# Nanobody variants against a Porphyromonas MmcQ-like protein

The binder covers a surface of the Porphyromonas MmcQ-like protein formed by an N-terminal helix, neighboring strands and several loops. Exposed hydrophobic side chains lie there among acidic residues and an arginine. All structures and binding outcomes described here are computed, and none comes from an experiment.

Target sequence: MTDIIQVREFCLSLPEATESFPFDDQTLVFKVMGKIFAIIPLDEEKESVALKSTEEVARKIRERYDSNVIPAPHLNKKYWSRIRLQREIPSALVEQLIKHSYCCVVKKLPKYLIKEYPQLLSVDDEAFDF

Starting nanobody sequence: QVQLVESGGGLVQAGGSLRLSCAASGSISRFYIDGWYRQAPGKQRELVATIIDSGLTNYADSVKGRFTISRDNAKNTVYLQMNSLKPEDTAVYYCRHRAFGYGRSEPYWGQGTQVTVSS

Co-folded model of the target and the binder:
């Protein structure tokens, strides 16, 4: 994934994913069952995506990619990172991080939603190879 | 490149209706956001409504329920149906097209069309 068009298309390919502008016309938000799993800021010159992860994954990716992966502004910095879509960031890693964020969010959904929408569990949260 | 031409402005009595059109020409990306903005004398340009390629819309609170943004993809034209117009809707209305991808993108703006609502 090398640009926000590809990131957007991938986010929307995930089960029950929706897009919206809940805050303003320049912050594209992706939700599953009403919970945010990805954010694309549209008012920035450098393309990026904000994603949720476990605290351990956040720490490791920020350490490995330094200035290209930082704590996300205006979000819980423990779990939310901003990933700059640049050559130094492997496109396979961006895809893996989007799936991881989706899975982190789905894991905390009420069980009745998982029962009603079992496809939410079809996304693989693969282990990261750091 | 994209060129935008607005039309449909004019003078209307309060409570009346107008339909603005914004015809786009040139190369259109598959991910874009189209919008209408307005600027009254002495004020900053403000958002009125947006629509993206998937059809998702967003409206300023001051126009919700009165204005409708829509798009005819075959004509590459964006519309703003303005109903129940008020004197405070008086402004120059600008359409905006912003396409995404390939790094940075800048918005394209139309030249503007005047809407005047008399009491």
């Amino acid at each position: 994934m090398t640009d926000i068009i590809q990131v957007r298309e991938f986010c929307l390919s995930l089960p029950e994913a929706t897009e919206s502008f809940p805050f303003d016309d320049q912050t594209l938000v992706f939700k599953v069952m009403g919970k945010i799993f990805a954010i694309i800021p549209l008012d920035e010159e450098k393309e990026s995506v904000a994603l949720k992860s476990t605290e351990e994954v956040a720490r490791k990716i920020r350490e490995r990619y330094d200035s290209n992966v930082i704590p996300a502004p205006h979000l819980n910095k423990k779990y939310w990172s901003r990933i700059r879509l640049q050559r130094e960031i492997p496109s396979a890693l961006v895809e893996q991080l989007i799936k991881h964020s989706y899975c982190c969010v789905v894991k905390k959904l009420p069980k009745y939603l998982i029962k009603e929408y079992p496809q939410l569990l079809s996304v693989d949260d693969e282990a990261f190879d750091f | 490149q994209v060129q935008l031409v607005e039309s449909g402005g004019g003078l209307v009595q309060a409570g009346g209706s107008l339909r603005l059109s914004c015809a786009a020409s040139g190369s259109i990306s598959r991910f874009y956001i189209d919008g209408w903005y307005r600027q009254a004398p002495g004020k900053q340009r403000e958002l009125v409504a947006t629509i993206i390629d998937s059809g998702l819309t967003n409206y300023a609170d001051s126009v919700k329920g009165r204005f409708t943004i829509s798009r005819d993809n075959a004509k590459n034209t964006v519309y703003l149906q303005m109903n129940s117009l008020k004197p405070e809707d008086t402004a120059v209305y600008y359409c905006r097209h912003r396409a995404f991808g390939y790094g940075r993108s800048e918005p394209y703006w139309g030249q503007g069309t005047q809407v005047t609502v008399s009491s």

Residues are numbered sequentially along each chain, without an antibody numbering scheme. Each variant is built on and compared with the template, the best design so far, which is initially the starting nanobody. Mutations are always in the binder.

## Variant 1

Ile52→Leu and Leu56→Val in CDR2 accompany Arg104→Gly in CDR3. Ile52 rests on target Phe21, Leu56 on target Glu19, Ser20 and Phe21, and Arg104 has no stable contact.

With these mutations in place, the binder is predicted to bind far better, and the variant becomes the template. Leu52 reaches target Glu19 as well as Phe21, Val56 only grazes its predecessor's partners, and Gly104 stays clear. Binder Arg30 gains packing on target Ile5, while binder Arg96 loses its salt bridge to target Asp25. CDR2 may fit the strand better, but the contributions cannot be separated.

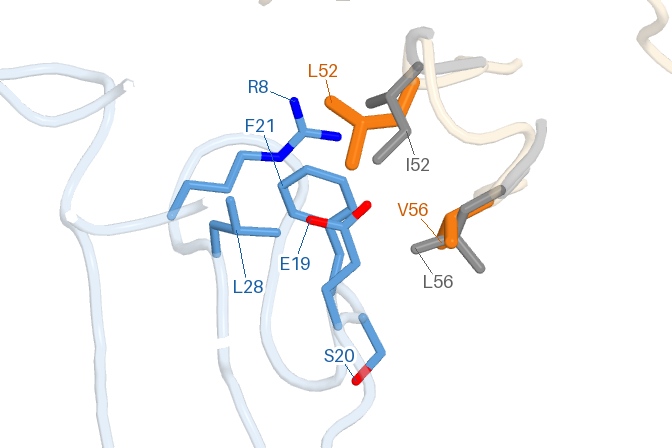
Ile52→Leu and Leu56→Val near target Arg8, Glu19, Ser20, Phe21 and Leu28, with old side chains gray, new ones orange and target residues blue. Throughout, dashed lines are the polar contacts of just the one model drawn; the text counts only contacts that most of the models share.

## Variant 2

Phe31→Tyr in CDR1 is paired with Leu52→Arg. Phe31 sits against target Ile4, Ile5, Arg8, Leu28 and Leu42, and Leu52 against target Glu19 and Phe21.

The predicted effect on binding is strongly detrimental, and the template is kept. No reliable binding arrangement emerges. A hydroxyl in a largely hydrophobic patch, or a positive charge near target Arg8, could be responsible.

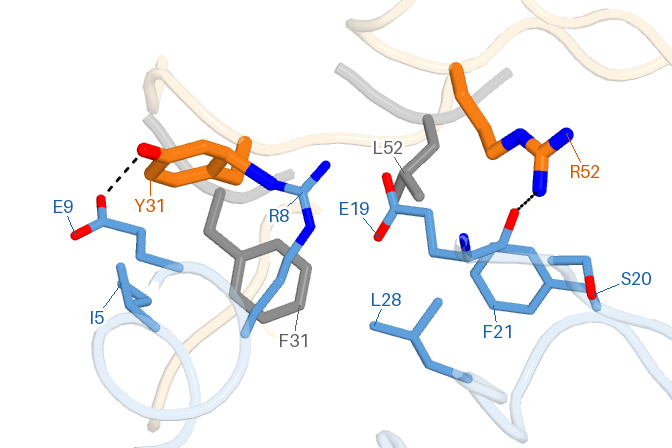
Phe31→Tyr and Leu52→Arg with target Ile5, Arg8, Glu19, Phe21 and Leu28.

## Variant 3

Arg98→Tyr and Phe100→Leu both alter CDR3. Arg98 hydrogen-bonds to the backbone of target Leu42, and Phe100 lies on target Ile4 and Leu42.

Given this pair, the binder is expected to bind far worse, so neither is retained. Its position on the target becomes uncertain. Tyrosine may be unable to reproduce arginine's hydrogen bond, and leucine offers less hydrophobic surface than phenylalanine.

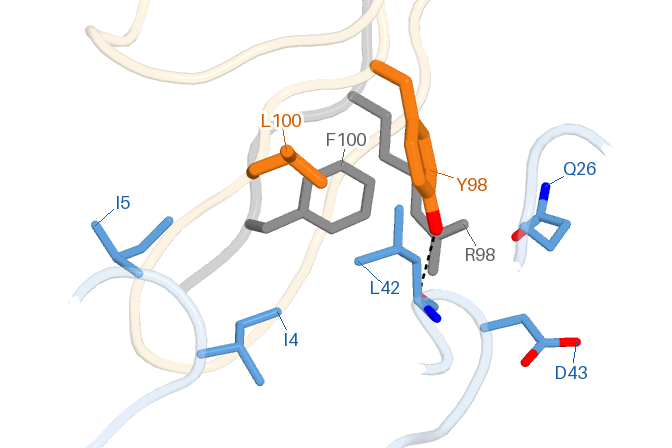
Arg98→Tyr and Phe100→Leu with target Ile4, Ile5, Gln26 and Leu42.

## Variant 4

Arg30→Ile and Phe31→Asp change adjacent CDR1 residues. Arg30 touches target Ile5 and forms a salt bridge with target Glu9, while Phe31 covers the hydrophobic patch around target Leu28.

With both in place, modelled binding is much weaker, and the template stands. The complex cannot be placed with confidence. Losing a charge pair and putting a carboxylate against nonpolar side chains are both plausible causes.

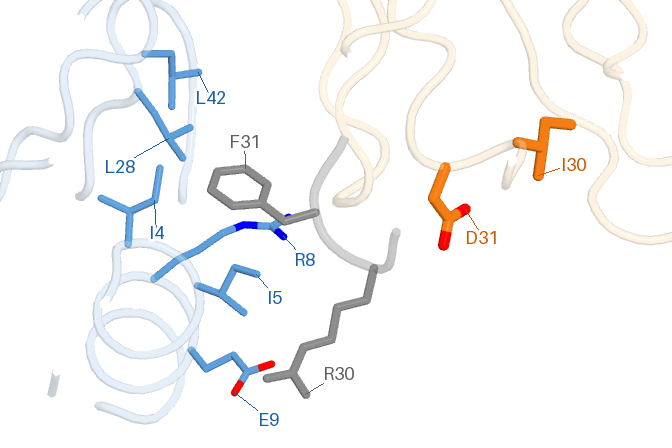
Arg30→Ile and Phe31→Asp, superposed on the template's pose, with target Ile5, Arg8, Glu9, Leu28 and Leu42.

## Variant 5

Leu52→Phe is combined with Phe100→Arg. Leu52 contacts target Glu19 and Phe21, and Phe100 contacts target Ile4 and Leu42.

The computed effect is strongly unfavorable, and both are discarded. No dependable pose is found. A ring may crowd position 52, and a charged group at 100 is probably a poor match for aliphatic partners.

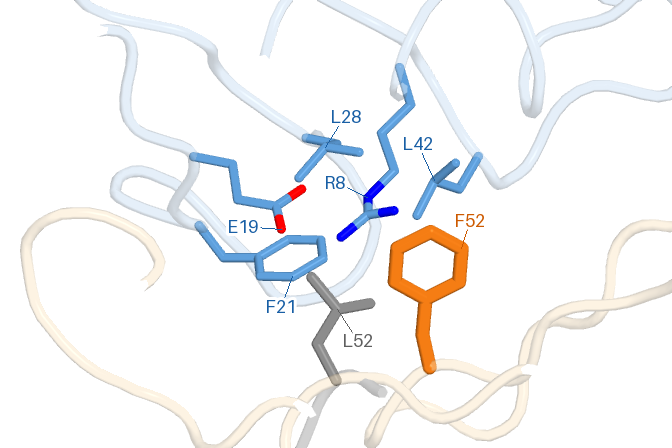
Leu52→Phe with target Arg8, Glu19, Phe21 and Leu28.

## Variant 6

Arg98→His and Phe100→Leu replace the hydrogen-bond donor to target Leu42 and the ring lying on target Ile4 and Leu42.

If the binder carries both, it is predicted to bind far worse, so the template is unchanged. His98 merely brushes target Leu42, Leu100 keeps Leu42 but loses Ile4, and binder Arg30 leaves target Ile5. New hydrogen bonds from the backbone of binder Tyr102 and Gly103 to target Glu47 apparently do not compensate for the shorter side chains.

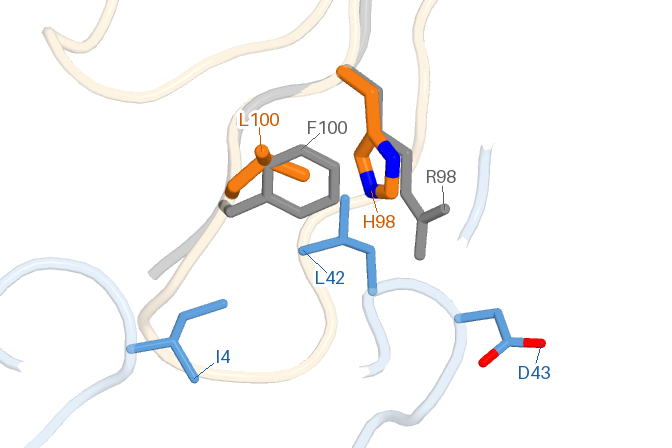
Arg98→His and Phe100→Leu with target Ile4, Leu42 and Asp43.

## Variant 7

Ile33→Val, Val56→Thr and Tyr102→Ile span the three CDRs. Ile33 rests on target Phe21, Val56 skims target Glu19 through Phe21, and Tyr102 lies against target Ile5.

With these in place, predicted binding is much poorer, and none is carried forward. Val33 hardly reaches Phe21 and Ile102 has no lasting contact, although Thr56 packs on Glu19 and binder Arg98 gains a hydrogen bond to target Gln26. Reduced hydrophobic coverage may outweigh those gains.

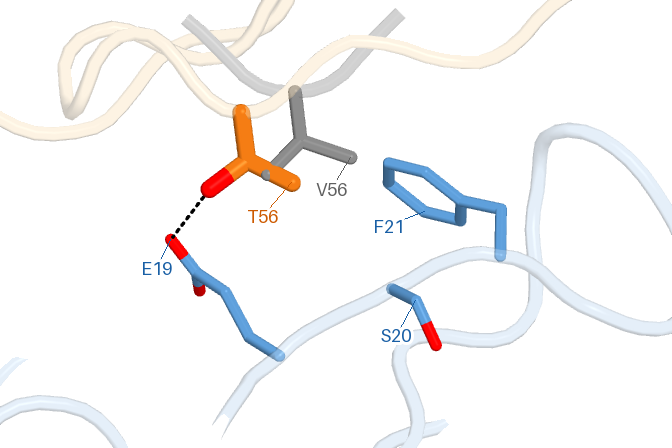
Val56→Thr with target Glu19, Ser20 and Phe21.

## Variant 8

Asp53→Gly, Ser54→Asp and Asn58→Val all fall in CDR2. Asp53 forms a salt bridge with target Arg8, Ser54 hydrogen-bonds to target Glu19, and Asn58 lightly touches target Phe21, Asp24 and Asp25.

The modelled effect is strongly detrimental, leaving the template as it is. The binding geometry is unresolved. The salt bridge is necessarily lost, and Asp54 would probably repel Glu19.

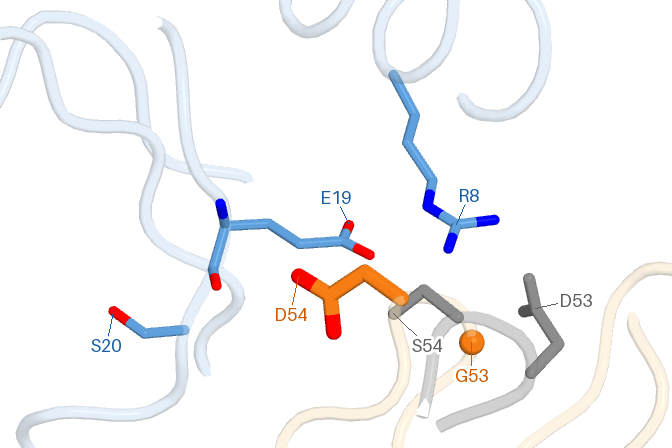
Asp53→Gly and Ser54→Asp, superposed on the template's pose, with target Arg8, Glu19 and Ser20.

## Variant 9

Arg30→Asp, Arg98→Leu and Gly101→Ala are introduced together. Arg30 engages target Ile5 and Glu9, Arg98 bonds to the backbone of target Leu42, and Gly101 grazes target Ile5 and Glu47.

So altered, the binder is expected to bind far worse, and the variant is dropped. It adopts no well-defined pose. Asp30 would face the like charge of Glu9, and the Leu98 side chain cannot donate a hydrogen bond. The alanine's own effect is unknown.

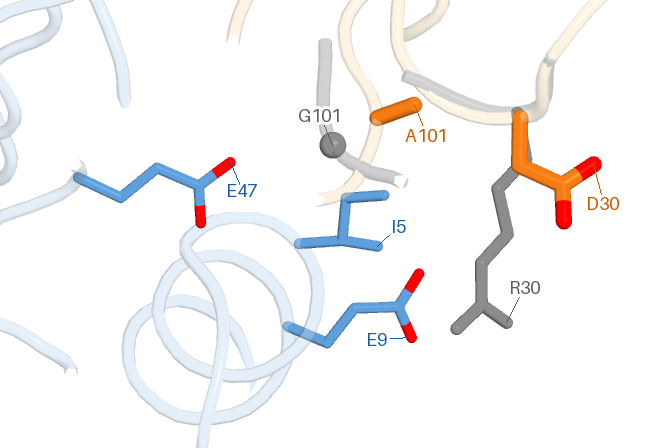
Arg30→Asp and Gly101→Ala with target Ile5, Glu9 and Glu47.

## Variant 10

Gly101→Tyr adds a side chain where CDR3 only skims target Ile5 and Glu47.

With Tyr101 in place, the binder is predicted to bind better, and this variant becomes the template. The tyrosine's own contacts remain marginal, but binder Arg30 now packs on target Glu9 and binder Tyr102 on target Asp3. The benefit may be indirect, since replacing glycine restricts a loop's flexibility.

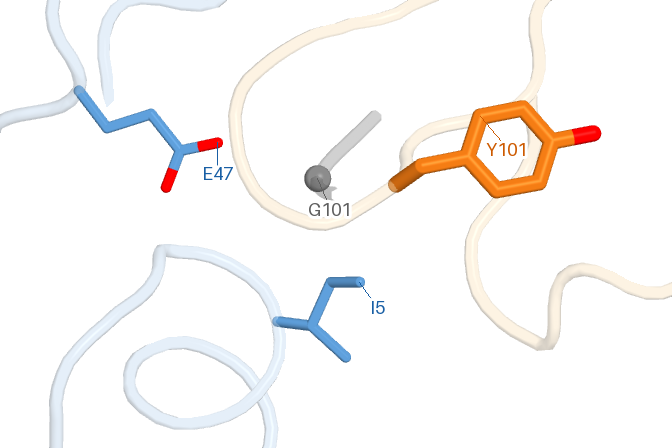
Gly101→Tyr with target Ile5 and Glu47.

## Variant 11

Ile33→Val shortens a CDR1 residue that, in this template, lightly touches target Phe21 and Leu42.

The predicted effect is strongly unfavorable, so the template is kept. Val33 makes the same light contacts, and binder Arg30 loses its packing on target Glu9. These small differences do not explain so large a drop.

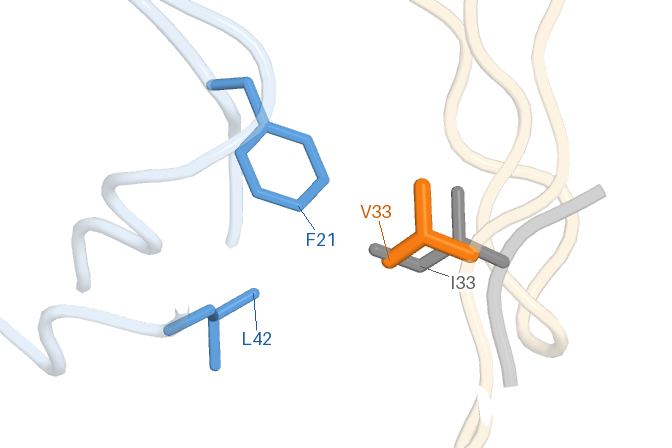
Ile33→Val with target Phe21 and Leu42.

## Variant 12

Arg98→His replaces a residue that now hydrogen-bonds to target Gln26 and to the backbone of target Leu42, while also packing on Leu42.

Given this mutation alone, the binder is expected to bind far worse, and Arg98 stays. His98 makes neither hydrogen bond and scarcely meets Leu42, and binder Phe31 loses target Leu28. The position likely needs arginine's reach and donor groups, consistent with the tyrosine and leucine variants.

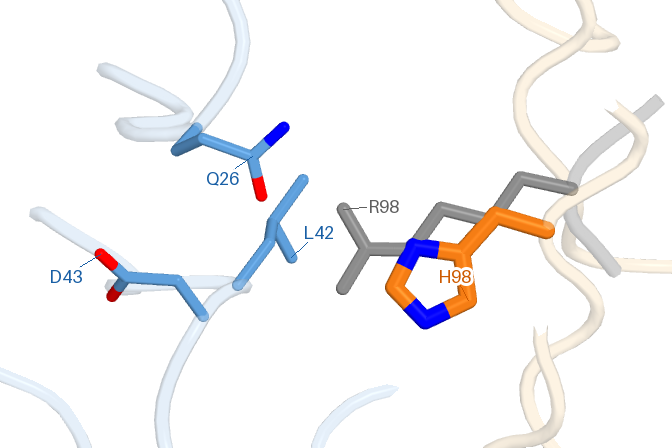
Arg98→His with target Gln26, Leu42 and Asp43.

## Variant 13

Arg30→Met accompanies Leu52→Phe. Arg30 packs on target Ile5 and Glu9 and pairs with the latter's charge, while Leu52 rests on target Glu19 and Phe21.

With this pair in place, computed binding is much weaker, and the template holds. No convincing pose results. Methionine preserves much of arginine's length but not its charge, and the ring at 52 may again be too bulky.

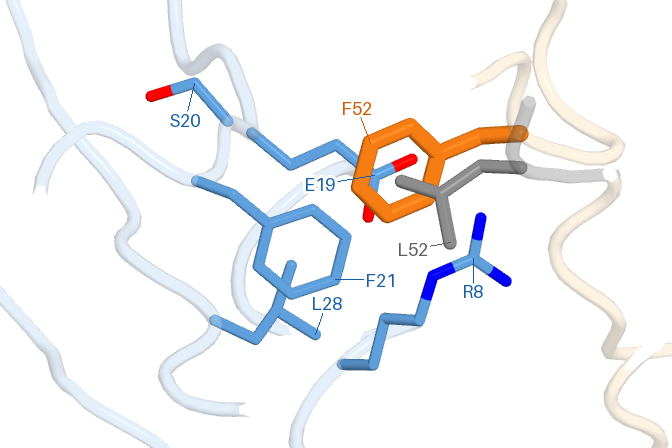
Leu52→Phe with target Arg8, Glu19, Ser20, Phe21 and Leu28.

## Variant 14

Ile33→Val is paired with Pro107→Asp in CDR3. Ile33 brushes target Phe21 and Leu42, and Pro107 has no persistent target contact.

The predicted effect is favorable, and both enter the template. Val33 packs on target Phe21 and binder Leu52 on target Leu28. Binder Tyr37 packs on target Asp25, and binder Arg96 regains its salt bridge there. Binder Arg30 loses its packing on target Ile5 and Glu9, and binder Arg98 its bond to target Leu42.

Because Ile33→Val alone fares poorly on the same template, Pro107→Asp accounts for the difference. Asp107 makes no stable target contact, so it may act through loop conformation.

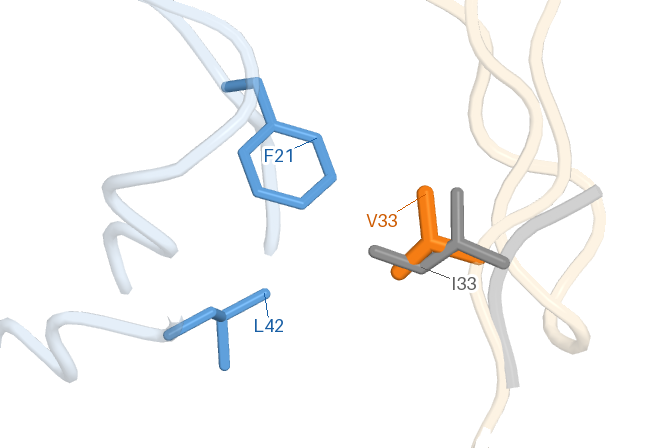
Ile33→Val with target Phe21 and Leu42.

## Variant 15

Tyr101→Phe removes the hydroxyl from a residue in marginal contact with target Ile5 and Glu47.

If given this mutation, the binder is predicted to bind about the same, and the template keeps tyrosine. Phe101 grazes the same residues, while binder Leu52 loses target Leu28. The hydroxyl appears dispensable.

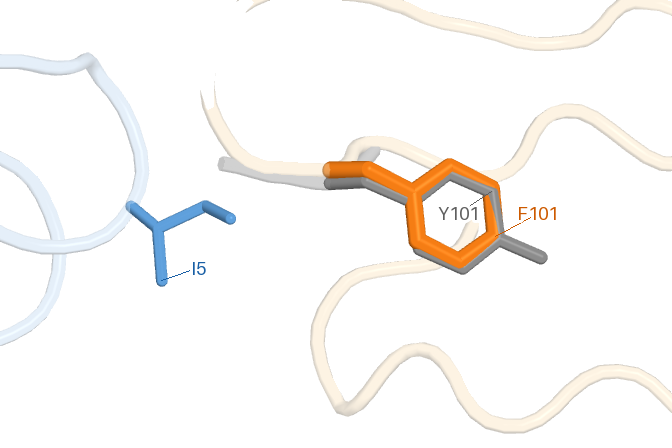
Tyr101→Phe with target Ile5.

## Variant 16

Tyr32→Asn, Asn58→Ile and Tyr101→Thr each alter a different CDR. Tyr32 has no stable contact, Asn58 rests on target Phe21, and Tyr101 skims target Ile5 and Glu47.

With these in place, the binder is predicted to bind better, and the variant becomes the template. Ile58 spreads across target Phe21, Asp24 and Asp25, Asn32 stays clear, and Thr101 only brushes Ile5. Binder Thr50 now packs on and hydrogen-bonds to Asp25, while binder Tyr37 loses its packing there and binder Arg96 its salt bridge. Binder Leu52 trades target Leu28 for Arg8. Broader coverage of the Asp25 loop may explain the gain, though no mutation is isolated.

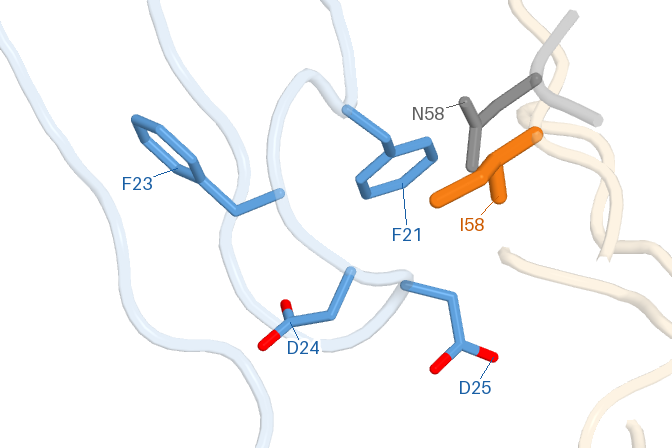
Asn58→Ile with target Phe21, Phe23, Asp24 and Asp25.

## Final design and the target's preferences

Variant 16 is the best design overall, with a confidently modelled interface and far better predicted binding than the starting nanobody. It carries Tyr32→Asn, Ile33→Val, Ile52→Leu, Leu56→Val, Asn58→Ile, Gly101→Thr, Arg104→Gly and Pro107→Asp.

Final sequence: QVQLVESGGGLVQAGGSLRLSCAASGSISRFNVDGWYRQAPGKQRELVATILDSGVTIYADSVKGRFTISRDNAKNTVYLQMNSLKPEDTAVYYCRHRAFTYGGSEDYWGQGTQVTVSS

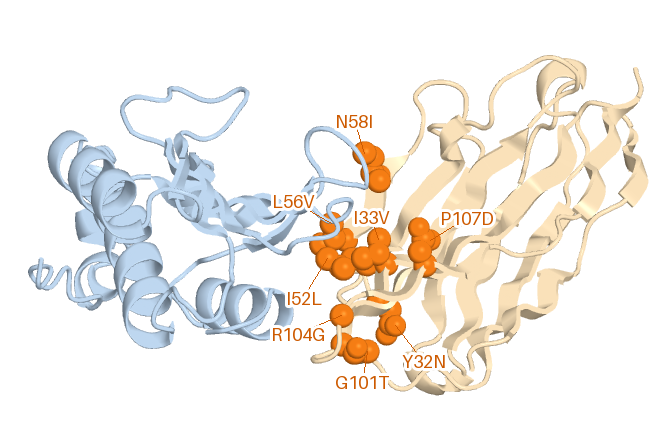
The final complex, with the target pale blue, the binder pale orange and side chains that differ from the start as orange spheres.

The predictions favor aromatic residues at binder positions 31, 100 and 102, covering target Ile4, Ile5, Leu28 and Leu42, and moderately sized aliphatic residues at 52, 56 and 58, along target Glu19 through Asp25. Position 101 accommodates tyrosine, phenylalanine or threonine.

They also favor complementary polar partners: binder Arg30 for target Glu9, binder Asp53 for target Arg8, and binder Ser54 for target Glu19. Target Asp25 accepts hydrogen bonds from binder Tyr37 and Thr50, lies against binder Leu47, and ends up paired with binder Arg98, whose importance is supported by a single mutation.

The predictions disfavor replacing Arg30, Arg98 or the aromatic residues at 31, 100 and 102, enlarging position 52, and placing acidic side chains opposite target Glu9 or Glu19, although most of this evidence comes from combined mutations. Valine at 33 is favored only in designs that also carry Asp107, so a mutation is best judged in the background that will carry it.